Substitutions in a minibinder against a YCII-related protein

The surface that the binder covered on its target, a YCII-related domain-containing protein from a Chloroflexota bacterium, consisted of a methionine-rich helical stretch and the strands and loops beside it. The binder had 71 residues and met this surface mainly with its third helix. All structures and binding effects described here came from computational prediction, and none from an experiment.

Target sequence: MQKYLVLYYATESTMQAMMNSTPEDMQAVMGAWKAWADRCGDALVEMSPLSPGGRMTASGSSMNEMGVVTYSVLQAEDLESAQALLADHPHLGSAGCGIEVYGTMSLPWQ

Starting binder sequence: SVEEEIRSIEREFRRLMRNAGSPDAERKFSDLYDRAQRILDTRPPRGADRFILLFFAAKIKFEIVYLIFNS

Co-folded model of the target and the binder:
Amino acid sequence: MQKYLVLYYATESTMQAMMNSTPEDMQAVMGAWKAWADRCGDALVEMSPLSPGGRMTASGSSMNEMGVVTYSVLQAEDLESAQALLADHPHLGSAGCGIEVYGTMSLPWQ
Amino acid sequence: SVEEEIRSIEREFRRLMRNAGSPDAERKFSDLYDRAQRILDTRPPRGADRFILLFFAAKIKFEIVYLIFNS
């Protein structure tokens, strides 16, 4: 078992659609995410929505314009198994949205 | 400027998130959402600033919806 970082990407058009949606529609989306989380069980280590982040470079700090709206951490045997857990995820049903999955690696002092 | 308005919205959003359990949190988030919406409607930013403002507006609305269904 290895940890996989999962990043949920959304576009500007998706954010505009959220502003135009009803509270009931937003609650339904939240419920679909919870149902997915329940199906994962112990394989889902953590999940949290994100606010816009900062960006830091050698020249200074600014607001981050990346469209990552949520993260989660999964436990899986390999990348294919991690992606199989995400196959029925509600985020894939949203136009312009996507999911990025990364395997974690050990640091050399660990 | 619109950049200053966006930074002001970010600061207030983070302050409200630290105090999200307060009795008037829903009203304060709603006021902030209205502020963001007004900018988008009357002085819409372009490019990256538009993206960031929409992102904050969506997250503020997410919090409002959460508070509605958990109050």

Each design was made from, and compared with, the parent sequence, meaning the best one up to that point. Substitutions always refer to the binder.

The first design combined L54->Q and A58->V in the third helix, and was expected to strengthen the complex greatly. L54 had touched only target E12, whereas Q54 also reached M15 and M19. V58 kept the alanine's partners, target M15 and M18, and its branched side chain probably filled the space between them better. Neither substitution was tested alone, so they shared the credit as the design became the parent sequence.

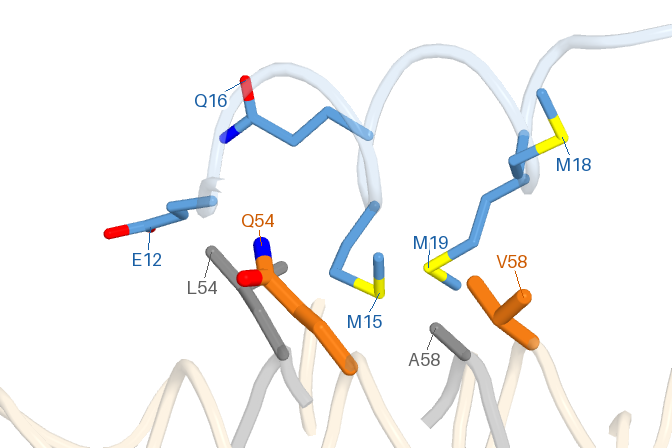
L54->Q and A58->V near target E12, M15, M18 and M19, with old side chains gray, new ones orange and target residues blue. Throughout, dashed lines are the polar contacts of just the one model drawn; the description keeps to bonds found in a majority of the models.

For Y33->K in the second helix with Q54->M, the predicted effect on binding was about neutral. K33 touched target M19, as the tyrosine had. M54 stayed against target E12 and M15 and traded M19 for Q16. Both positions seemed to tolerate a change of chemistry, and the parent sequence was retained.

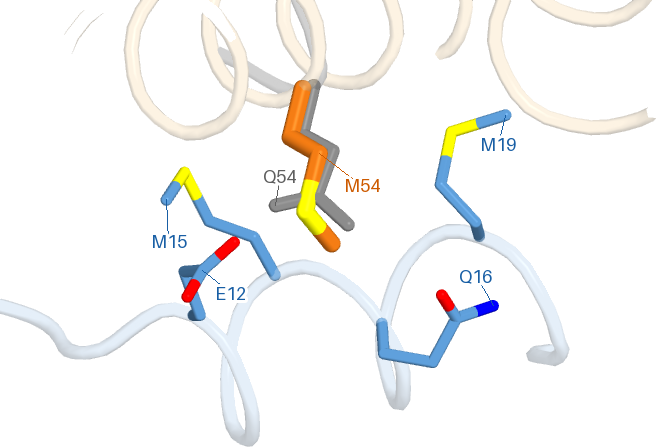
Q54->M beside target E12, M15, Q16 and M19.

With V58->R, K59->Y and F62->W, the complex was predicted to form far less readily. In the parent sequence, V58 lay against target M15 and M18, K59 grazed P49, L50 and V69, and F62 nestled among M18, M26, V29 and M30. The variant could not be placed reliably, so its contacts were unknown. Crowding by the larger side chains, or arginine's charge among methionines, may have been responsible. The design was dropped.

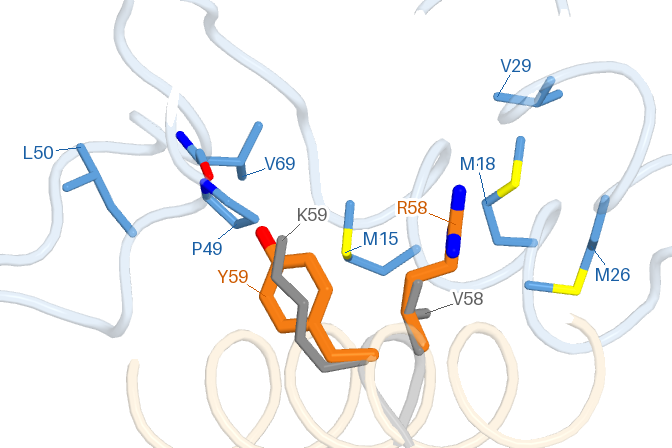
V58->R and K59->Y laid onto the parent's pose, near target M15, M18, P49, L50 and V69.

In the R50->Y and A57->M variant, the modelled interaction was much weaker. Binder R50 had formed a salt bridge with target E12, which uncharged tyrosine could not replace, and Y50 only brushed E12 and Q16. M57 touched target M19 as the alanine had, while binder F51 lost target T11 and M15. The missing charge pair was a plausible cause, though not an isolated one. Neither substitution was kept.

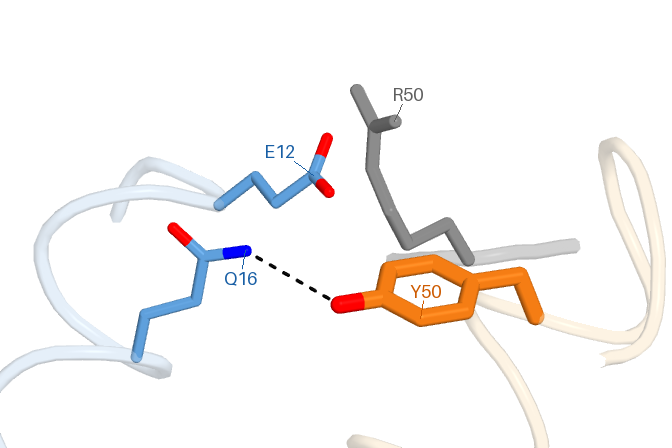
R50->Y beside target E12 and Q16.

A binder carrying V58->K and F69->Q was computed to bind far more weakly than the parent sequence. No dependable arrangement of the complex emerged. Lysine brought a charge to the spot between target M15 and M18, and glutamine removed an aromatic ring that had rested on target P23, E24 and Q27. Either could have disrupted nonpolar packing, and both were discarded.

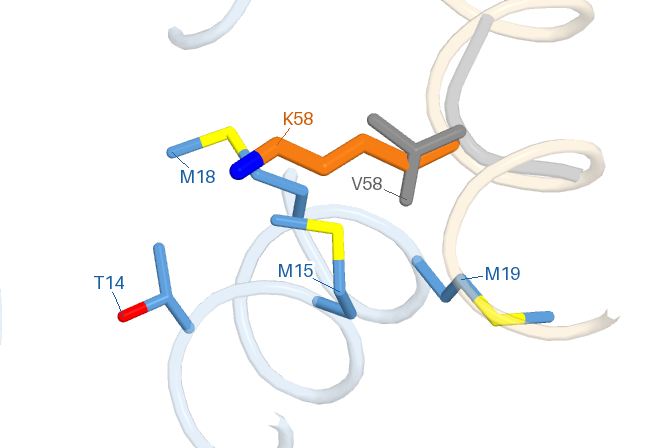
V58->K laid onto the parent's pose, near target M15, M18 and M19.

The pair V58->Q and K59->R was expected to weaken the complex severely. Its position on the target was again uncertain. Arginine preserved the charge of a lysine that had made only light contact, so suspicion fell more on the longer, polar glutamine facing target M15 and M18. The parent sequence stayed as it was.

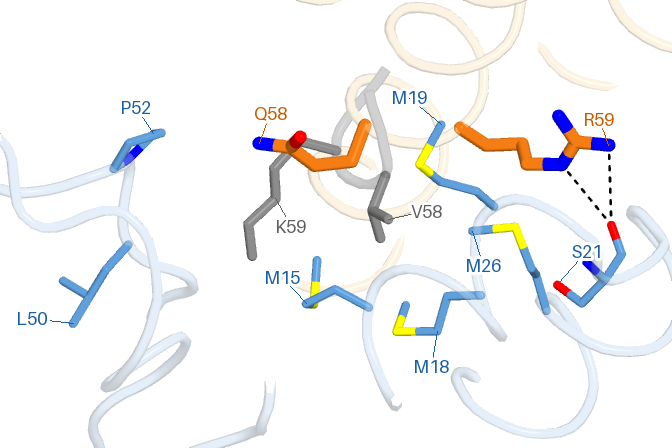
V58->Q and K59->R near target M15, M18, M26 and L50.

The computed effect of F55->Y with F62->I was unfavorable. Y55 kept the phenylalanine's contacts with target L50, S51, P52 and V69, and added hydrogen bonds to the backbone of L50 and V69. The smaller I62, however, held target M26 and M30 but lost M18 and V29. The new hydrogen bonds apparently did not make up for the thinner packing, and the design was set aside.

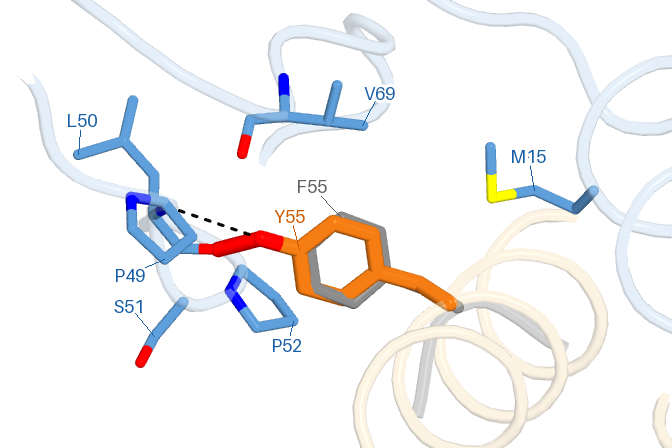
F55->Y beside target L50, S51, P52 and V69.

After V58->W and F69->Y, the complex was predicted to form much less readily, and no trustworthy structure was obtained. Tyrosine added only a hydroxyl to the ring at 69, whereas tryptophan was far bulkier than the valine against target M15 and M18. This suggested that size mattered at 58 as well as polarity. The design was not carried forward.

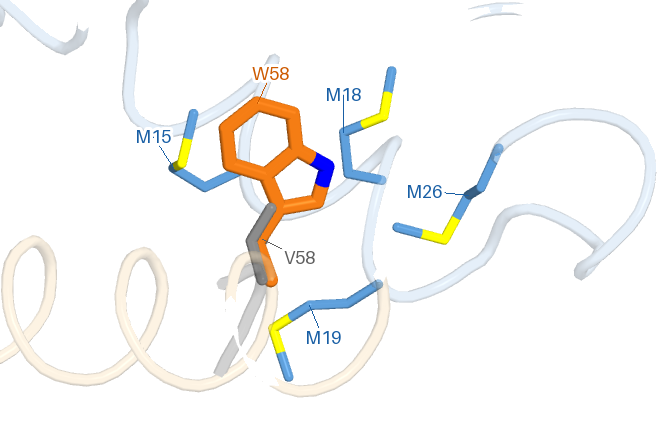
V58->W laid onto the parent's pose, near target M15, M18, M19 and M26.

In the variant with F55->Y, K61->M and F69->M, the predicted interaction was greatly weakened. Binder K61 had donated hydrogen bonds to the backbone of target M18, M19 and S21, which a methionine side chain cannot do. The ring at 69 was also gone. Without a reliable model of the complex, the loss could not be traced to one substitution, and all were dropped.

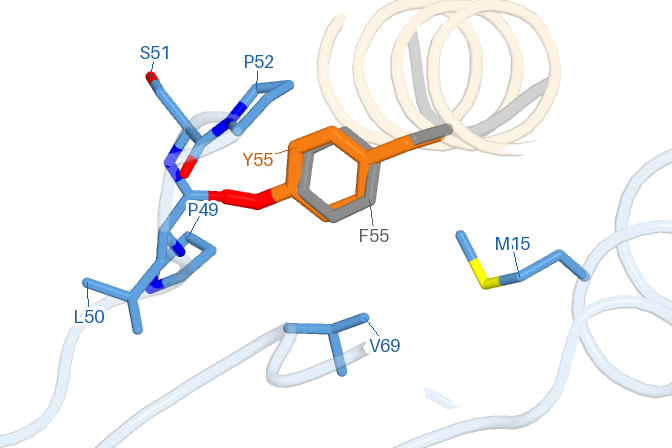
F55->Y near target M15, L50, S51, P52 and V69.

The design with V58->F and F69->L was computed to bind far more weakly than the parent sequence. It too lacked a settled position on the target. Both new residues were hydrophobic, which pointed to shape: phenylalanine may have been too large beside target M15 and M18, or leucine a poor replacement for the ring over P23. The parent sequence remained.

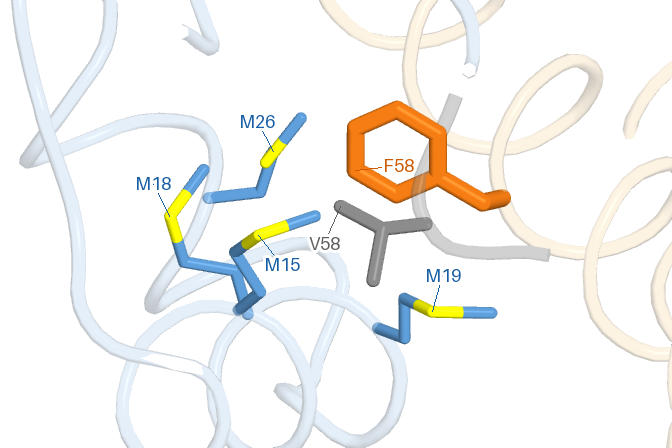
V58->F near target M15, M18, M19 and M26.

Together, A48->R and F55->N were expected to strengthen the complex. R48 touched target E65 as the alanine had, bringing a positive charge near this acidic residue, although no salt bridge appeared. N55 gave up the ring's packing against target S51 and P52 and only skimmed M15, L50 and V69. Meanwhile, binder K59 gained contact with target P49 and a hydrogen bond to the backbone of L50, and binder F51 reached target A10. A smaller residue at 55 may have let its neighbors settle closer. This design became the parent sequence.

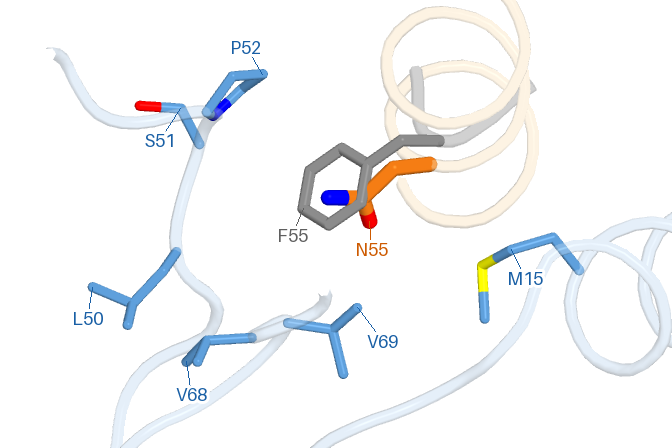
F55->N beside target M15, L50, S51, P52 and V69.

For F51->P, F56->L and K59->L, the predicted effect was favorable. F51 had spread across target A10, T11, E12, M15, G67 and V69, while P51 touched just E12 and M66. L56 kept target P52 but lost S51, and L59 kept P49 but gave up the lysine's backbone hydrogen bonds. These losses did not explain the gain, but the binder's first helix made new contacts: E3 with target M63, I6 with P52, and R7 with the backbone of P52. Trimming the third helix perhaps let the first approach, and proline is often well tolerated near the start of a helix. This design became the parent sequence.

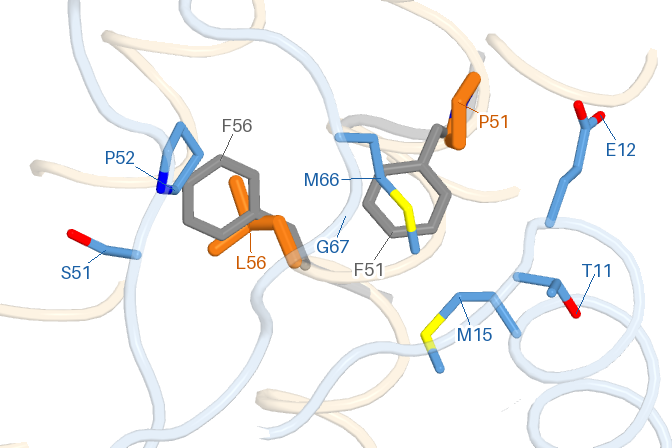
F51->P and F56->L near target E12, M15, S51, P52 and M66.

With E10->D, K61->Y and F69->M, the complex was modelled as forming far less readily. The shorter D10 still touched target P52 but lost the glutamate's hydrogen bond to S51. Y61 kept a backbone hydrogen bond to target S21 but not those to M18 and M19. M69 retained target Q27 while losing P23 and E24. Each loss could have contributed, and the design was discarded.

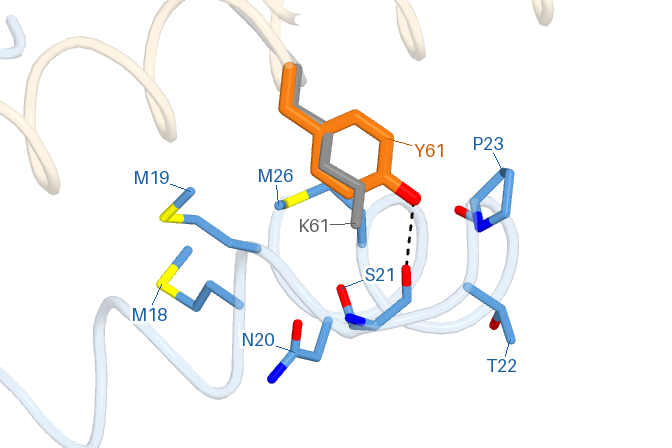
K61->Y beside target M18, M19, S21 and M26.

In the variant with E10->D, R14->E and F62->H, the computed interaction was weakened. Binder E10 and R14 had both hydrogen-bonded to target S51. D10 touched only P52, and E14 made no lasting contact. H62, smaller and more polar than phenylalanine, lost target M18 and V29, just as isoleucine had. The parent sequence was kept.

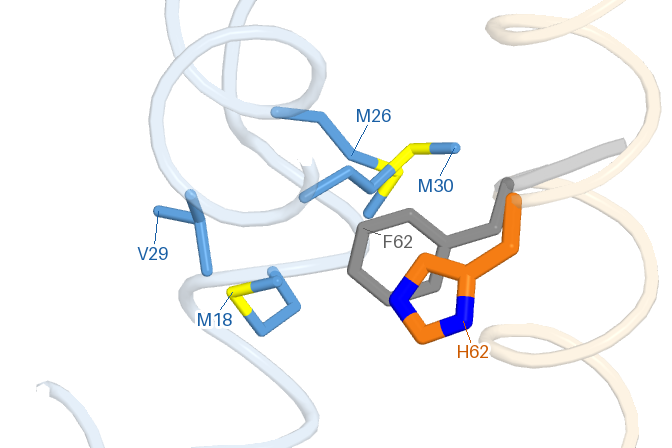
F62->H beside target M18, M26, V29 and M30.

A binder with I52->Y and L59->P was predicted to bind much more weakly than the parent sequence. Y52 kept target P52 and M63 but lost N64 and M66, and P59 no longer held P49. Contacts from binder E3, I6 and R7 were also lost. Unlike the proline at 51, this one sat mid-helix, where it would break a backbone hydrogen bond and might distort the binding face. The design was dropped.

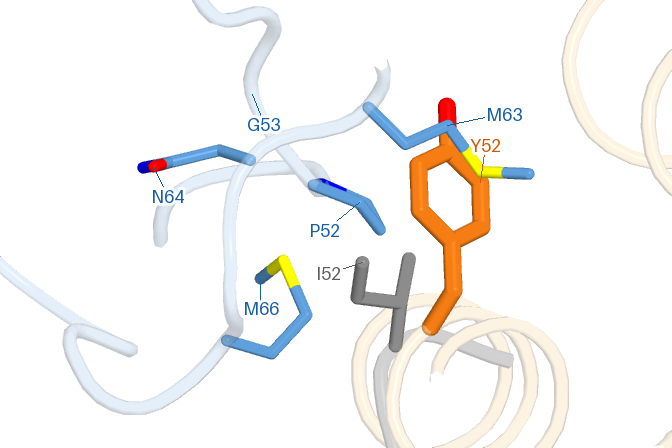
I52->Y near target P52, M63, N64 and M66.

The combination of R7->K, R48->P and F62->M was expected to weaken the complex. R7 had hydrogen-bonded to the backbone of target P52 and G53 and leaned on M63, but K7 found no stable partner. Lysine kept the charge, so arginine's reach and multiple hydrogen-bond donors probably mattered. P48 still touched target E65, while M62 lost M18 and V29. None of these was retained.

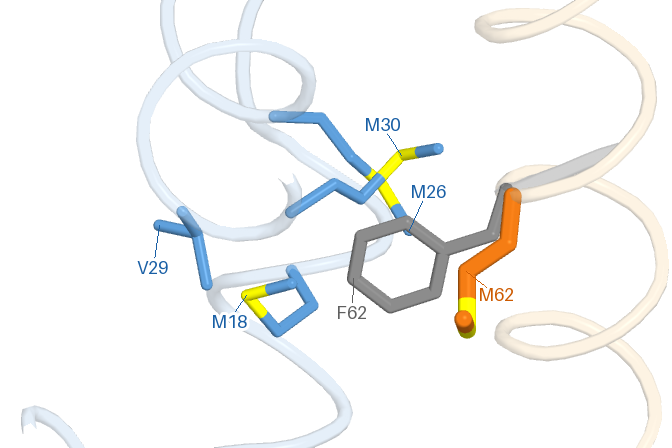
F62->M beside target M18, M26, V29 and M30.

The predicted effect of E3->R with I6->M was strongly unfavorable. R3 only grazed target M63, which the glutamate had packed against, and M6 lost the isoleucine's hold on P52. The unchanged binder R7 also lost its contacts with target P52, G53 and M63, suggesting that the start of the first helix engaged as a unit. The parent sequence stood.

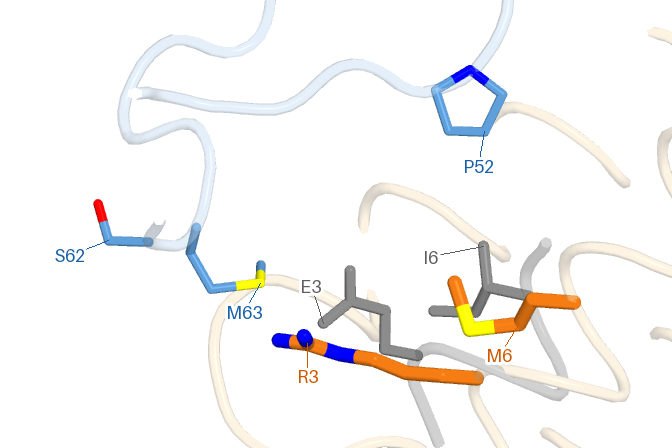
E3->R and I6->M near target P52, S62 and M63.

The best design overall carried A48->R, F51->P, L54->Q, F55->N, F56->L, A58->V and K59->L. It had a confidently modelled interface and was predicted to bind far better than the starting binder.

Final binder sequence: SVEEEIRSIEREFRRLMRNAGSPDAERKFSDLYDRAQRILDTRPPRGRDRPILQNLAVLIKFEIVYLIFNS

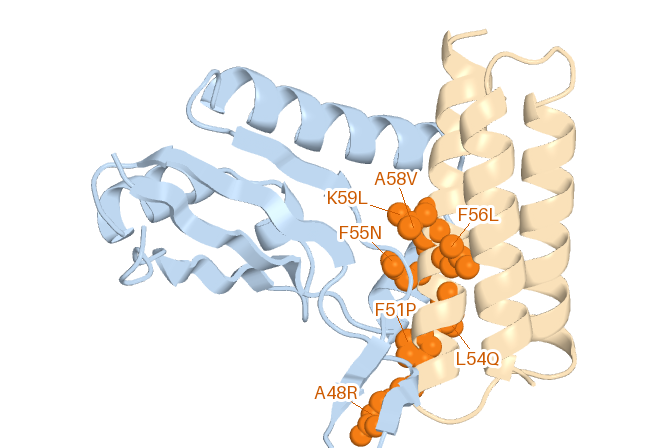
The whole final complex, with the target pale blue, the binder pale orange and the side chains that differ from the start as orange spheres.

Because substitutions always came in groups, the preferences at single positions remained inferences. Against the target's methionine-rich helical stretch, the predictions favored a compact hydrophobic valine at binder position 58, phenylalanines at 62 and 69, a lysine at 61 to bond with the backbone, and an arginine at 50 to pair with target E12. Position 54 accepted glutamine or methionine. Facing the strands and loops, they favored isoleucine at 52 and modest side chains at 51, 55, 56 and 59. That arrangement came with a first helix in which E3, I6, R7, E10 and R14 engaged target S51, P52, G53 and M63. The predictions argued against bulky or long polar residues at 58, proline in the middle of the third helix, replacing either phenylalanine, and disturbing the first helix's contacts, even with side chains of the same charge.